# Point mutations in a minibinder designed against a DUF559 domain-containing protein

The target was a DUF559 domain-containing protein from Alphaproteobacteria, possibly represented here by only one of its domains, and the starting design was a 66-residue minibinder.

Target sequence: MRAPVLTQKRARSLRRAMTPPEAALWLRLRARKPGRSTFRRQHAVGPYILDFYCAALRLAVEIDGSTHLSEDAAAHDARRTAWLNAQGIEVIRIPAVDVLRDADTAAEYIWQVAAARLASRAQIP

Starting binder sequence: ESLEELAERIVRRLARKNKEAAEFFRRKFRRAREQGDDGDMERLIKQAREFLAFLEEEEEEEEEEE

The site on the target comprised a loop bearing Ala17, Met18 and Thr19, the helical stretch from Pro20 to Arg30, the loop residue Arg41, and the helical residues Leu100 and Arg101. It thus combined nonpolar surface with several positive charges. All structures and effects on binding described here were computed, and none was measured.

In the starting model, Phe24 and Phe25 of the binder's second helix lay against target Pro20. The third helix supplied the rest of the interface: Arg43 and Gln47 hydrogen-bonded to the backbone of target Leu100, Phe51 and Phe54 covered the surface around target Ala23, and Glu50, Glu57 and Glu58 formed salt bridges with target Arg28, Arg30 and Arg41, respectively. Each mutant was made from, and compared with, the best design at that point, termed the current lead.

## 1. E50A

The predicted binding outlook for E50A was strongly negative relative to the starting design. Binder Glu50 had rested against target Leu27 while pairing with target Arg28, and with alanine in its place the binder could not be reliably positioned on the target. Alanine has neither the charge nor the reach of glutamate, so either loss could have been responsible. The mutation was discarded.

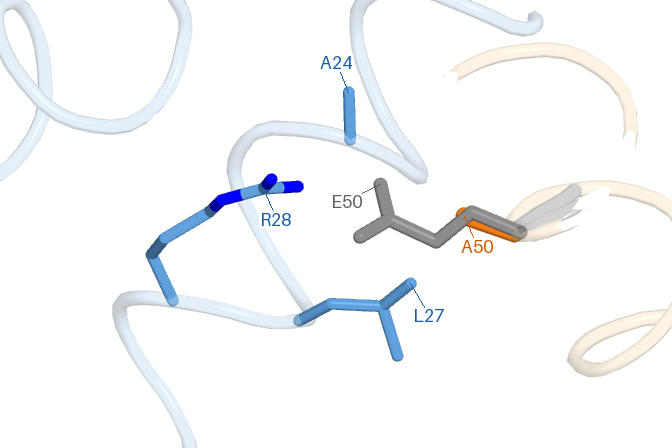
E50A laid onto the earlier design's pose near target Ala24, Leu27 and Arg28, with the old side chain in gray, the new one in orange and target residues in blue. These views use one predicted model apiece and draw its polar contacts as dashes; the description keeps to bonds found in a majority of the models.

## 2. F25M

The F25M mutant showed much poorer predicted binding and was set aside. The ring of binder Phe25 had lain against target Pro20, whereas the mutant gave no well-defined complex. Aromatic faces associate favorably with proline rings, and the flexible methionine, although hydrophobic, probably could not reproduce that fit.

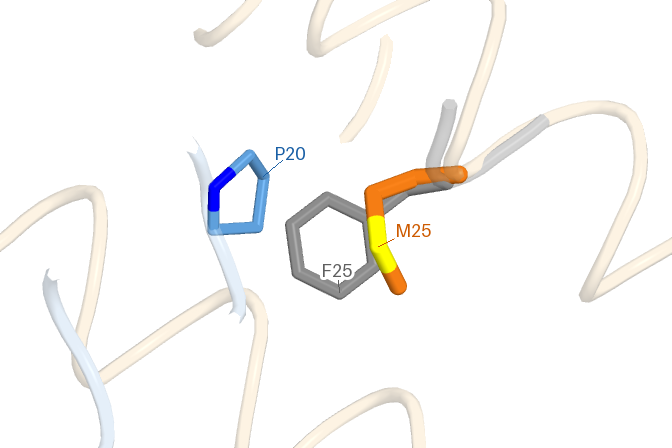
F25M laid onto the earlier design's pose, beside target Pro20.

## 3. E50P

E50P left the binder's modelled hold on the target far looser than that of the current lead. No dependable arrangement replaced the one in which binder Glu50 met target Leu27 and Arg28. Proline cannot form the salt bridge and, lacking a backbone amide hydrogen, may also have distorted the third helix. Glutamate was retained.

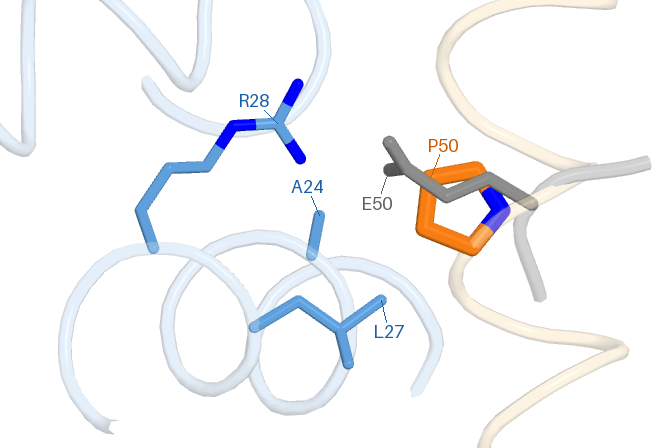
E50P with target Ala24, Leu27 and Arg28.

## 4. E50L

Applied to the current lead, E50L was predicted to be highly detrimental to binding. Leucine could in principle have preserved the nonpolar contact of binder Glu50 with target Leu27, but not its pairing with target Arg28, and the mutant's placement was uncertain. Together with the alanine and proline results, this suggested that the negative charge mattered more than side-chain bulk.

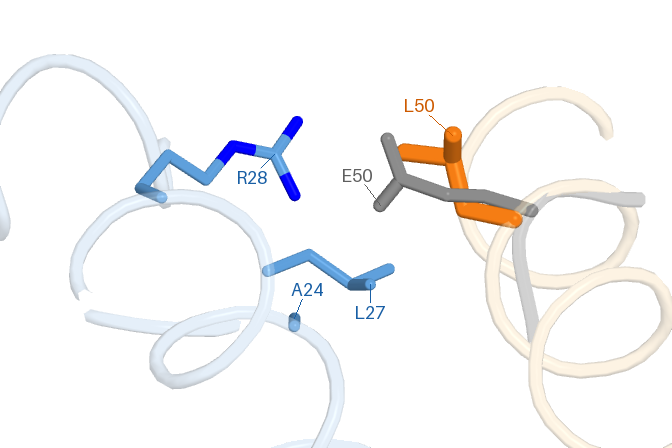
E50L laid onto the earlier design's pose, near target Ala24, Leu27 and Arg28.

## 5. E57Q

Adding E57Q to the binder was expected to make binding much weaker. Binder Glu57, further along the third helix, had formed a salt bridge with target Arg30, and no clear binding mode emerged for the mutant. Because glutamine is nearly the same size and shape as glutamate, loss of the charge was the simplest explanation. The lead was unchanged.

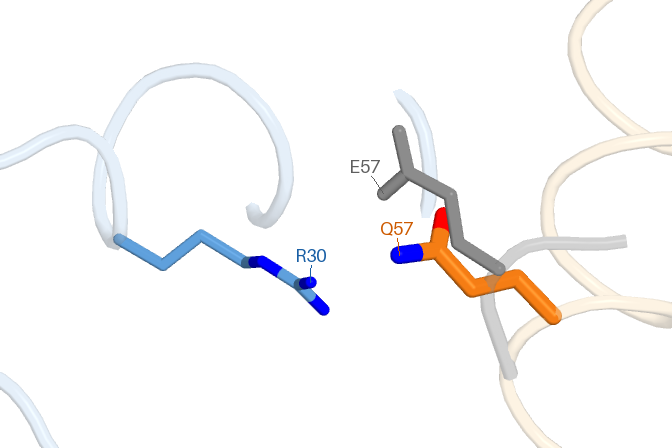
E57Q with target Arg30.

## 6. F54H

The complex bearing F54H was predicted to be far looser than that of the current lead. Binder Phe54 had covered a hydrophobic patch formed by target Met18, Ala23, Trp26 and Leu27. The contacts of histidine could not be assigned with any certainty, but its smaller, more polar ring was presumably a poor match for this surface. Phenylalanine stayed in place.

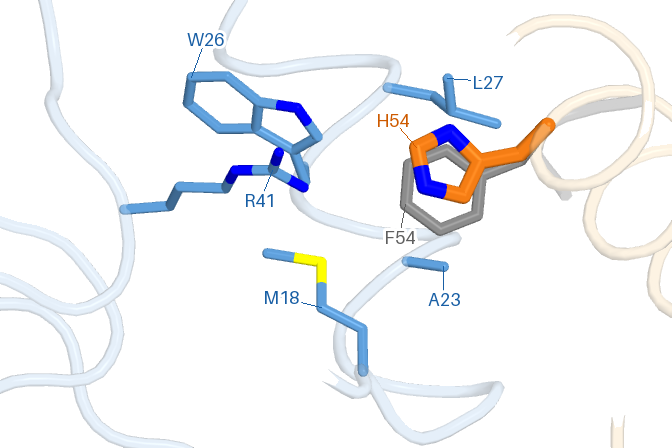
F54H laid onto the earlier design's pose, among target Met18, Ala23, Trp26, Leu27 and Arg41.

## 7. F51I

For F51I, the computed binding outlook was strongly negative. Binder Phe51 had reached from the third helix to target Thr19, Pro20 and Ala23, where the loop runs into the helix, and the mutant lacked a trustworthy position on the target. Isoleucine is shorter and branches close to the backbone, so it may have been unable to span this junction. It was not adopted.

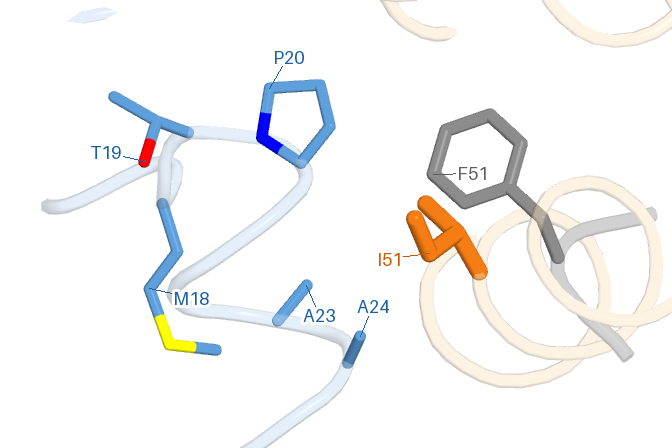
F51I with target Met18, Thr19, Pro20, Ala23 and Ala24.

## 8. F51L

The F51L mutant showed much poorer predicted binding than the current lead. The packing of binder Phe51 against target Thr19, Pro20 and Ala23 again gave way to an ill-defined complex. Leucine suits a helix better than isoleucine does, so branching near the backbone could not account for both results. A shared need for a broad aromatic ring seemed more likely.

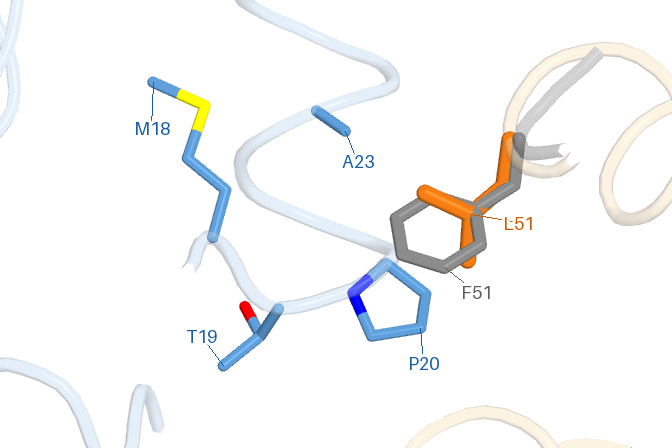
F51L laid onto the earlier design's pose, near target Met18, Thr19, Pro20 and Ala23.

## 9. F24H

F24H left the predicted hold on the target far looser, and the starting design remained the lead. Binder Phe24 had bridged two segments of the target, touching Pro20 and Pro21 in one and Leu100 in the other, while the mutant could not be placed convincingly. These side chains offer no hydrogen-bonding partners, which probably made the histidine nitrogens costly to bury among them.

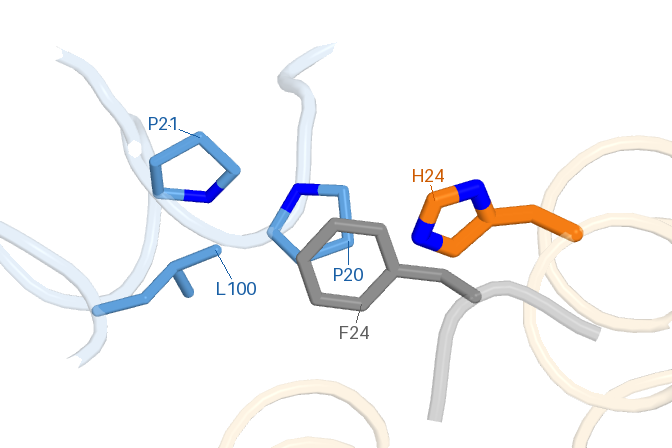
F24H with target Pro20, Pro21 and Leu100.

## 10. E62A

Applied to the current lead, E62A was predicted to be beneficial for binding, and it was carried forward. Position 62 lies in the glutamate-rich end of the binder's third helix, where neither residue made a persistent contact with the target. Elsewhere, binder Arg43 ceased to lean on target Arg101. The contacts therefore did not explain the gain, although alanine might have steadied the helix or eased repulsion among the neighboring glutamates.

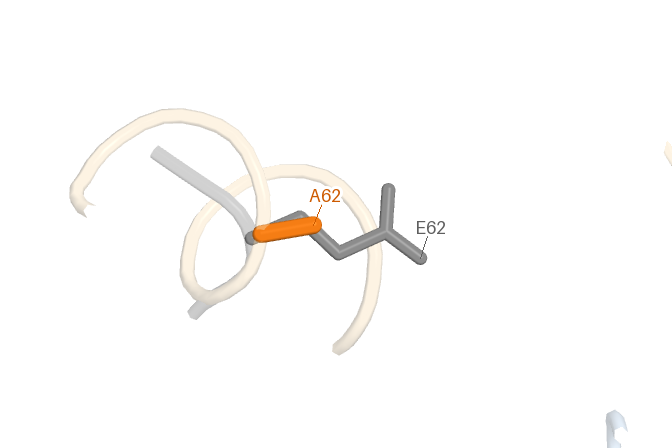
E62A, with no target residue close enough to be drawn.

## 11. F25Y

Adding F25Y was expected to make binding weaker than in the current lead, which now contained E62A. Binder Tyr25 lay against target Pro20, as phenylalanine had, so the contacts gave no clear reason for the decline. The loss was smaller than with methionine, consistent with the ring preserving the packing while the hydroxyl incurred some cost, perhaps through partial burial. The mutation was not kept.

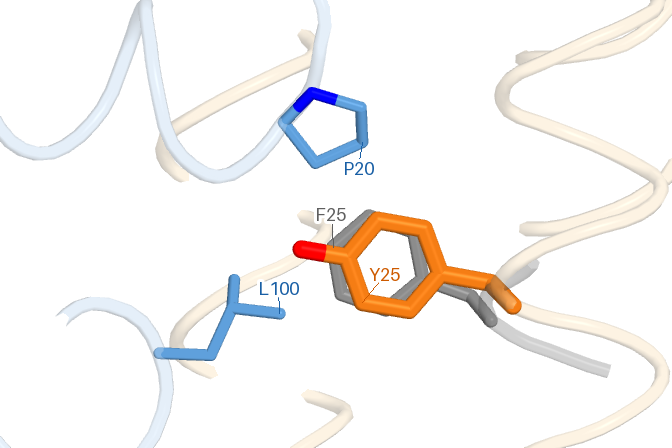
F25Y with target Pro20 and Leu100.

## 12. F54Y

The complex formed with F54Y was computed to be far looser than that of the current lead. In the lead, binder Phe54 contacted target Met18, Ala23 and Trp26. Tyrosine kept Met18 and Ala23, exchanged Trp26 for Leu27 and formed a hydrogen bond to target Arg41. That bond apparently did not repay the altered packing or the cost of bringing a polar group to a hydrophobic patch, and the mutant was rejected.

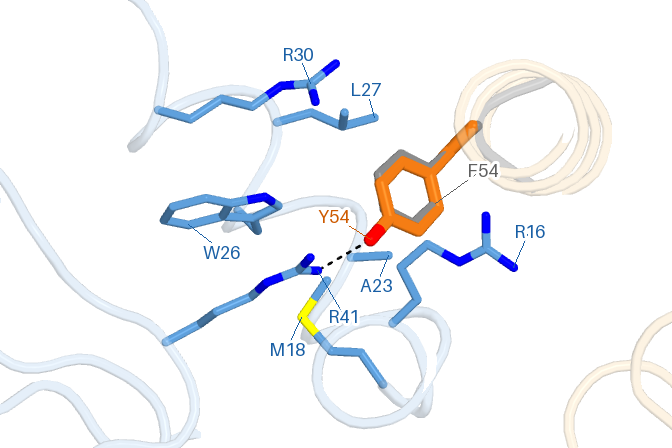
F54Y with the old binder laid onto the new pose, among target Arg16, Met18, Ala23, Trp26, Leu27, Arg30 and Arg41.

## 13. E50K

The modelled binding outlook for E50K was strongly negative. Where binder Glu50 had touched target Leu27 and paired with target Arg28, lysine would set one positive charge against another, and no settled complex was obtained. Each substitution tried here had removed the carboxylate at a heavy cost, which supported the inference that the salt bridge was important.

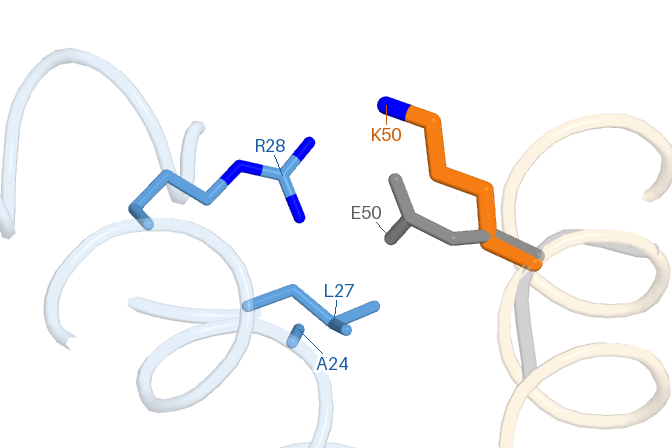
E50K laid onto the earlier design's pose, near target Ala24, Leu27 and Arg28.

## 14. N18M

The N18M mutant showed far poorer computed binding and was dropped. Binder Asn18, in the loop preceding the second helix, had only grazed target Ala17, yet its replacement left the binder's position uncertain. So slight a contact did not explain the size of the effect. Asparagine often caps helices or supports turns, and it may have helped to maintain the binder's own shape.

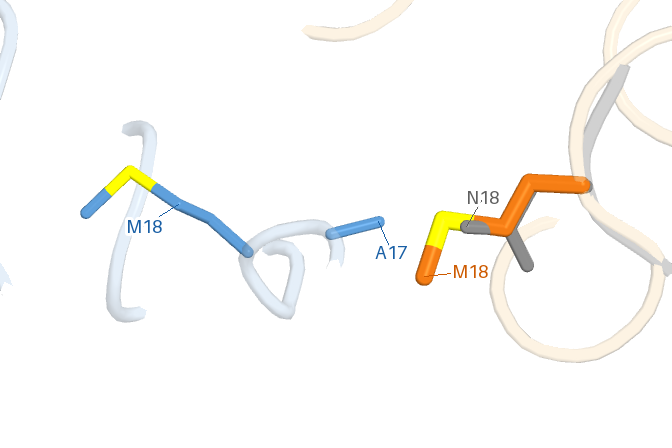
Binder mutation N18M laid onto the earlier design's pose, beside the target's Ala17 and Met18.

## 15. F25N

F25N left the binder's predicted hold far looser than that of the current lead. The ring that binder Phe25 had presented to target Pro20 was replaced by a short polar amide, and no credible docked arrangement resulted. Tyrosine had been the least damaging replacement, while methionine and asparagine were both very costly, suggesting that this position needed an aromatic face, preferably a wholly nonpolar one.

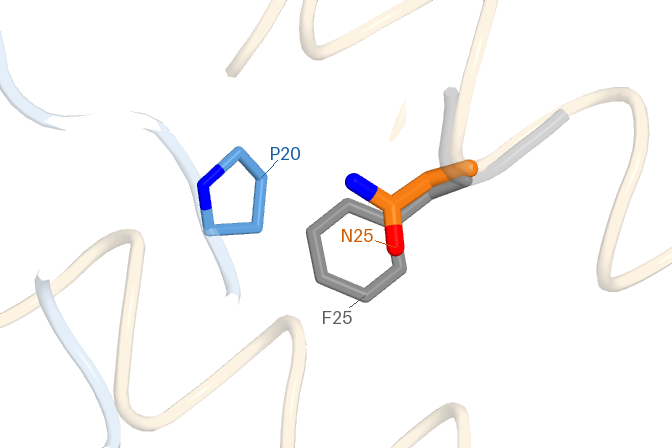
F25N laid onto the earlier design's pose, beside target Pro20.

## 16. F54R

In the current lead, F54R was predicted to be severely detrimental to binding. Binder Phe54 had rested on target Met18, Ala23 and Trp26, whereas the mutant's interface was unresolved. Arginine would bring a charge to this nonpolar patch and might also be repelled by target Arg41. As with histidine and tyrosine, added polarity appeared to be poorly tolerated, and phenylalanine was retained.

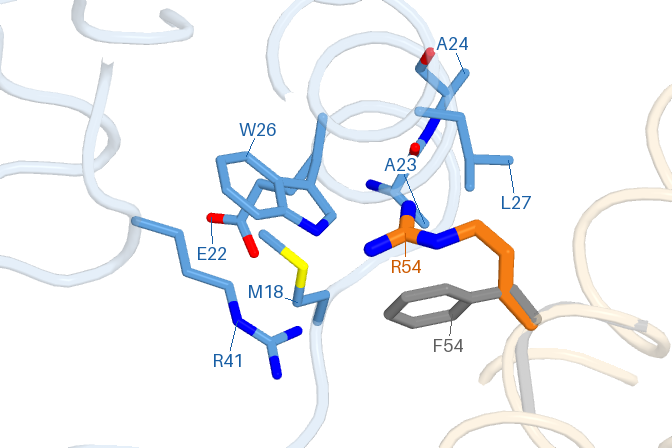
F54R laid onto the earlier design's pose, among target residues including Met18, Ala23, Trp26, Leu27 and Arg41.

## 17. F51Y

Adding F51Y to the binder was expected to make binding tighter, and it joined E62A in the lead. Binder Tyr51 preserved the packing of phenylalanine against target Thr19, Pro20 and Ala23 and added a hydrogen bond to the backbone of target Met18. Loops often leave backbone groups free to pair, and the hydroxyl probably helped by reaching one without sacrificing the ring's contacts. The same substitution at binder position 54 had also gained a hydrogen bond, but had changed the ring's packing partners.

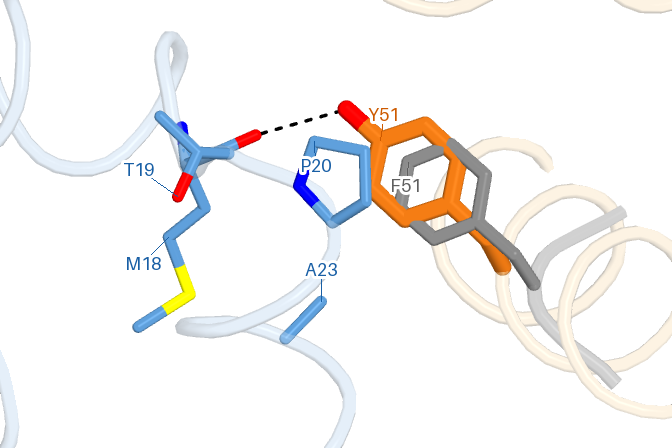
F51Y with target Met18, Thr19, Pro20 and Ala23.

## 18. Q47L

The complex bearing Q47L was predicted to be tighter than that of the current lead, and the mutation was kept. Binder Gln47, in the third helix, had hydrogen-bonded to the backbone of target Leu100, whereas leucine made a nonpolar contact with the same residue. A hydrogen bond that competes with water can contribute little overall, so covering hydrophobic surface was plausibly worth more here.

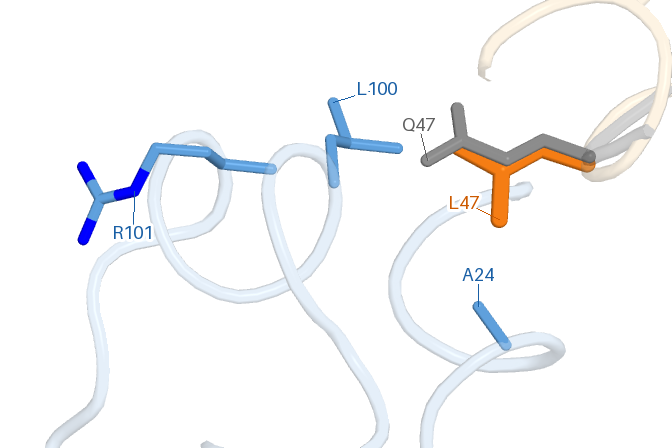
Q47L with target Ala24, Leu100 and Arg101.

## The final design and the preferences of the site

The best design combined E62A, F51Y and Q47L. It was predicted to bind far better than the starting design, and its modelled interface was well defined.

Final binder sequence: ESLEELAERIVRRLARKNKEAAEFFRRKFRRAREQGDDGDMERLIKLAREYLAFLEEEEEEAEEEE

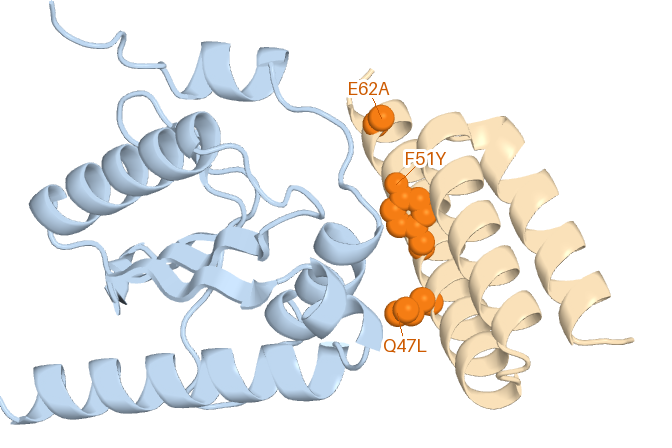
The whole final complex, with the target in pale blue, the binder in pale orange and the side chains that differ from the start as orange spheres.

The predictions favored a binder with an aromatic center to its interface: phenylalanines at positions 24 and 25 against target Pro20, phenylalanine at 54 on the patch around target Met18 and Ala23, and tyrosine at 51, where the ring could pack while also bonding to the backbone of target Met18. Beside target Leu100, leucine was preferred to glutamine at binder position 47.

Around this center, the predictions favored negative charges facing the target's arginines, notably binder Glu50 opposite Arg28 and binder Glu57 opposite Arg30. The final model also paired binder Glu58 and Glu65 with target Arg41 and Arg12, respectively, and placed binder Arg43 against target Leu100 and Arg101, although no mutant tested these positions. Outside the main interface, asparagine was preferred to methionine at binder position 18, and alanine to glutamate at 62.

On this computed evidence, the changes to avoid in the binder were loss of the negative charge at 50 or 57, loss of the ring at 25 or 51, and more polar side chains at 24, 25 or 54. An added hydrogen bond was favored only where the existing packing was preserved.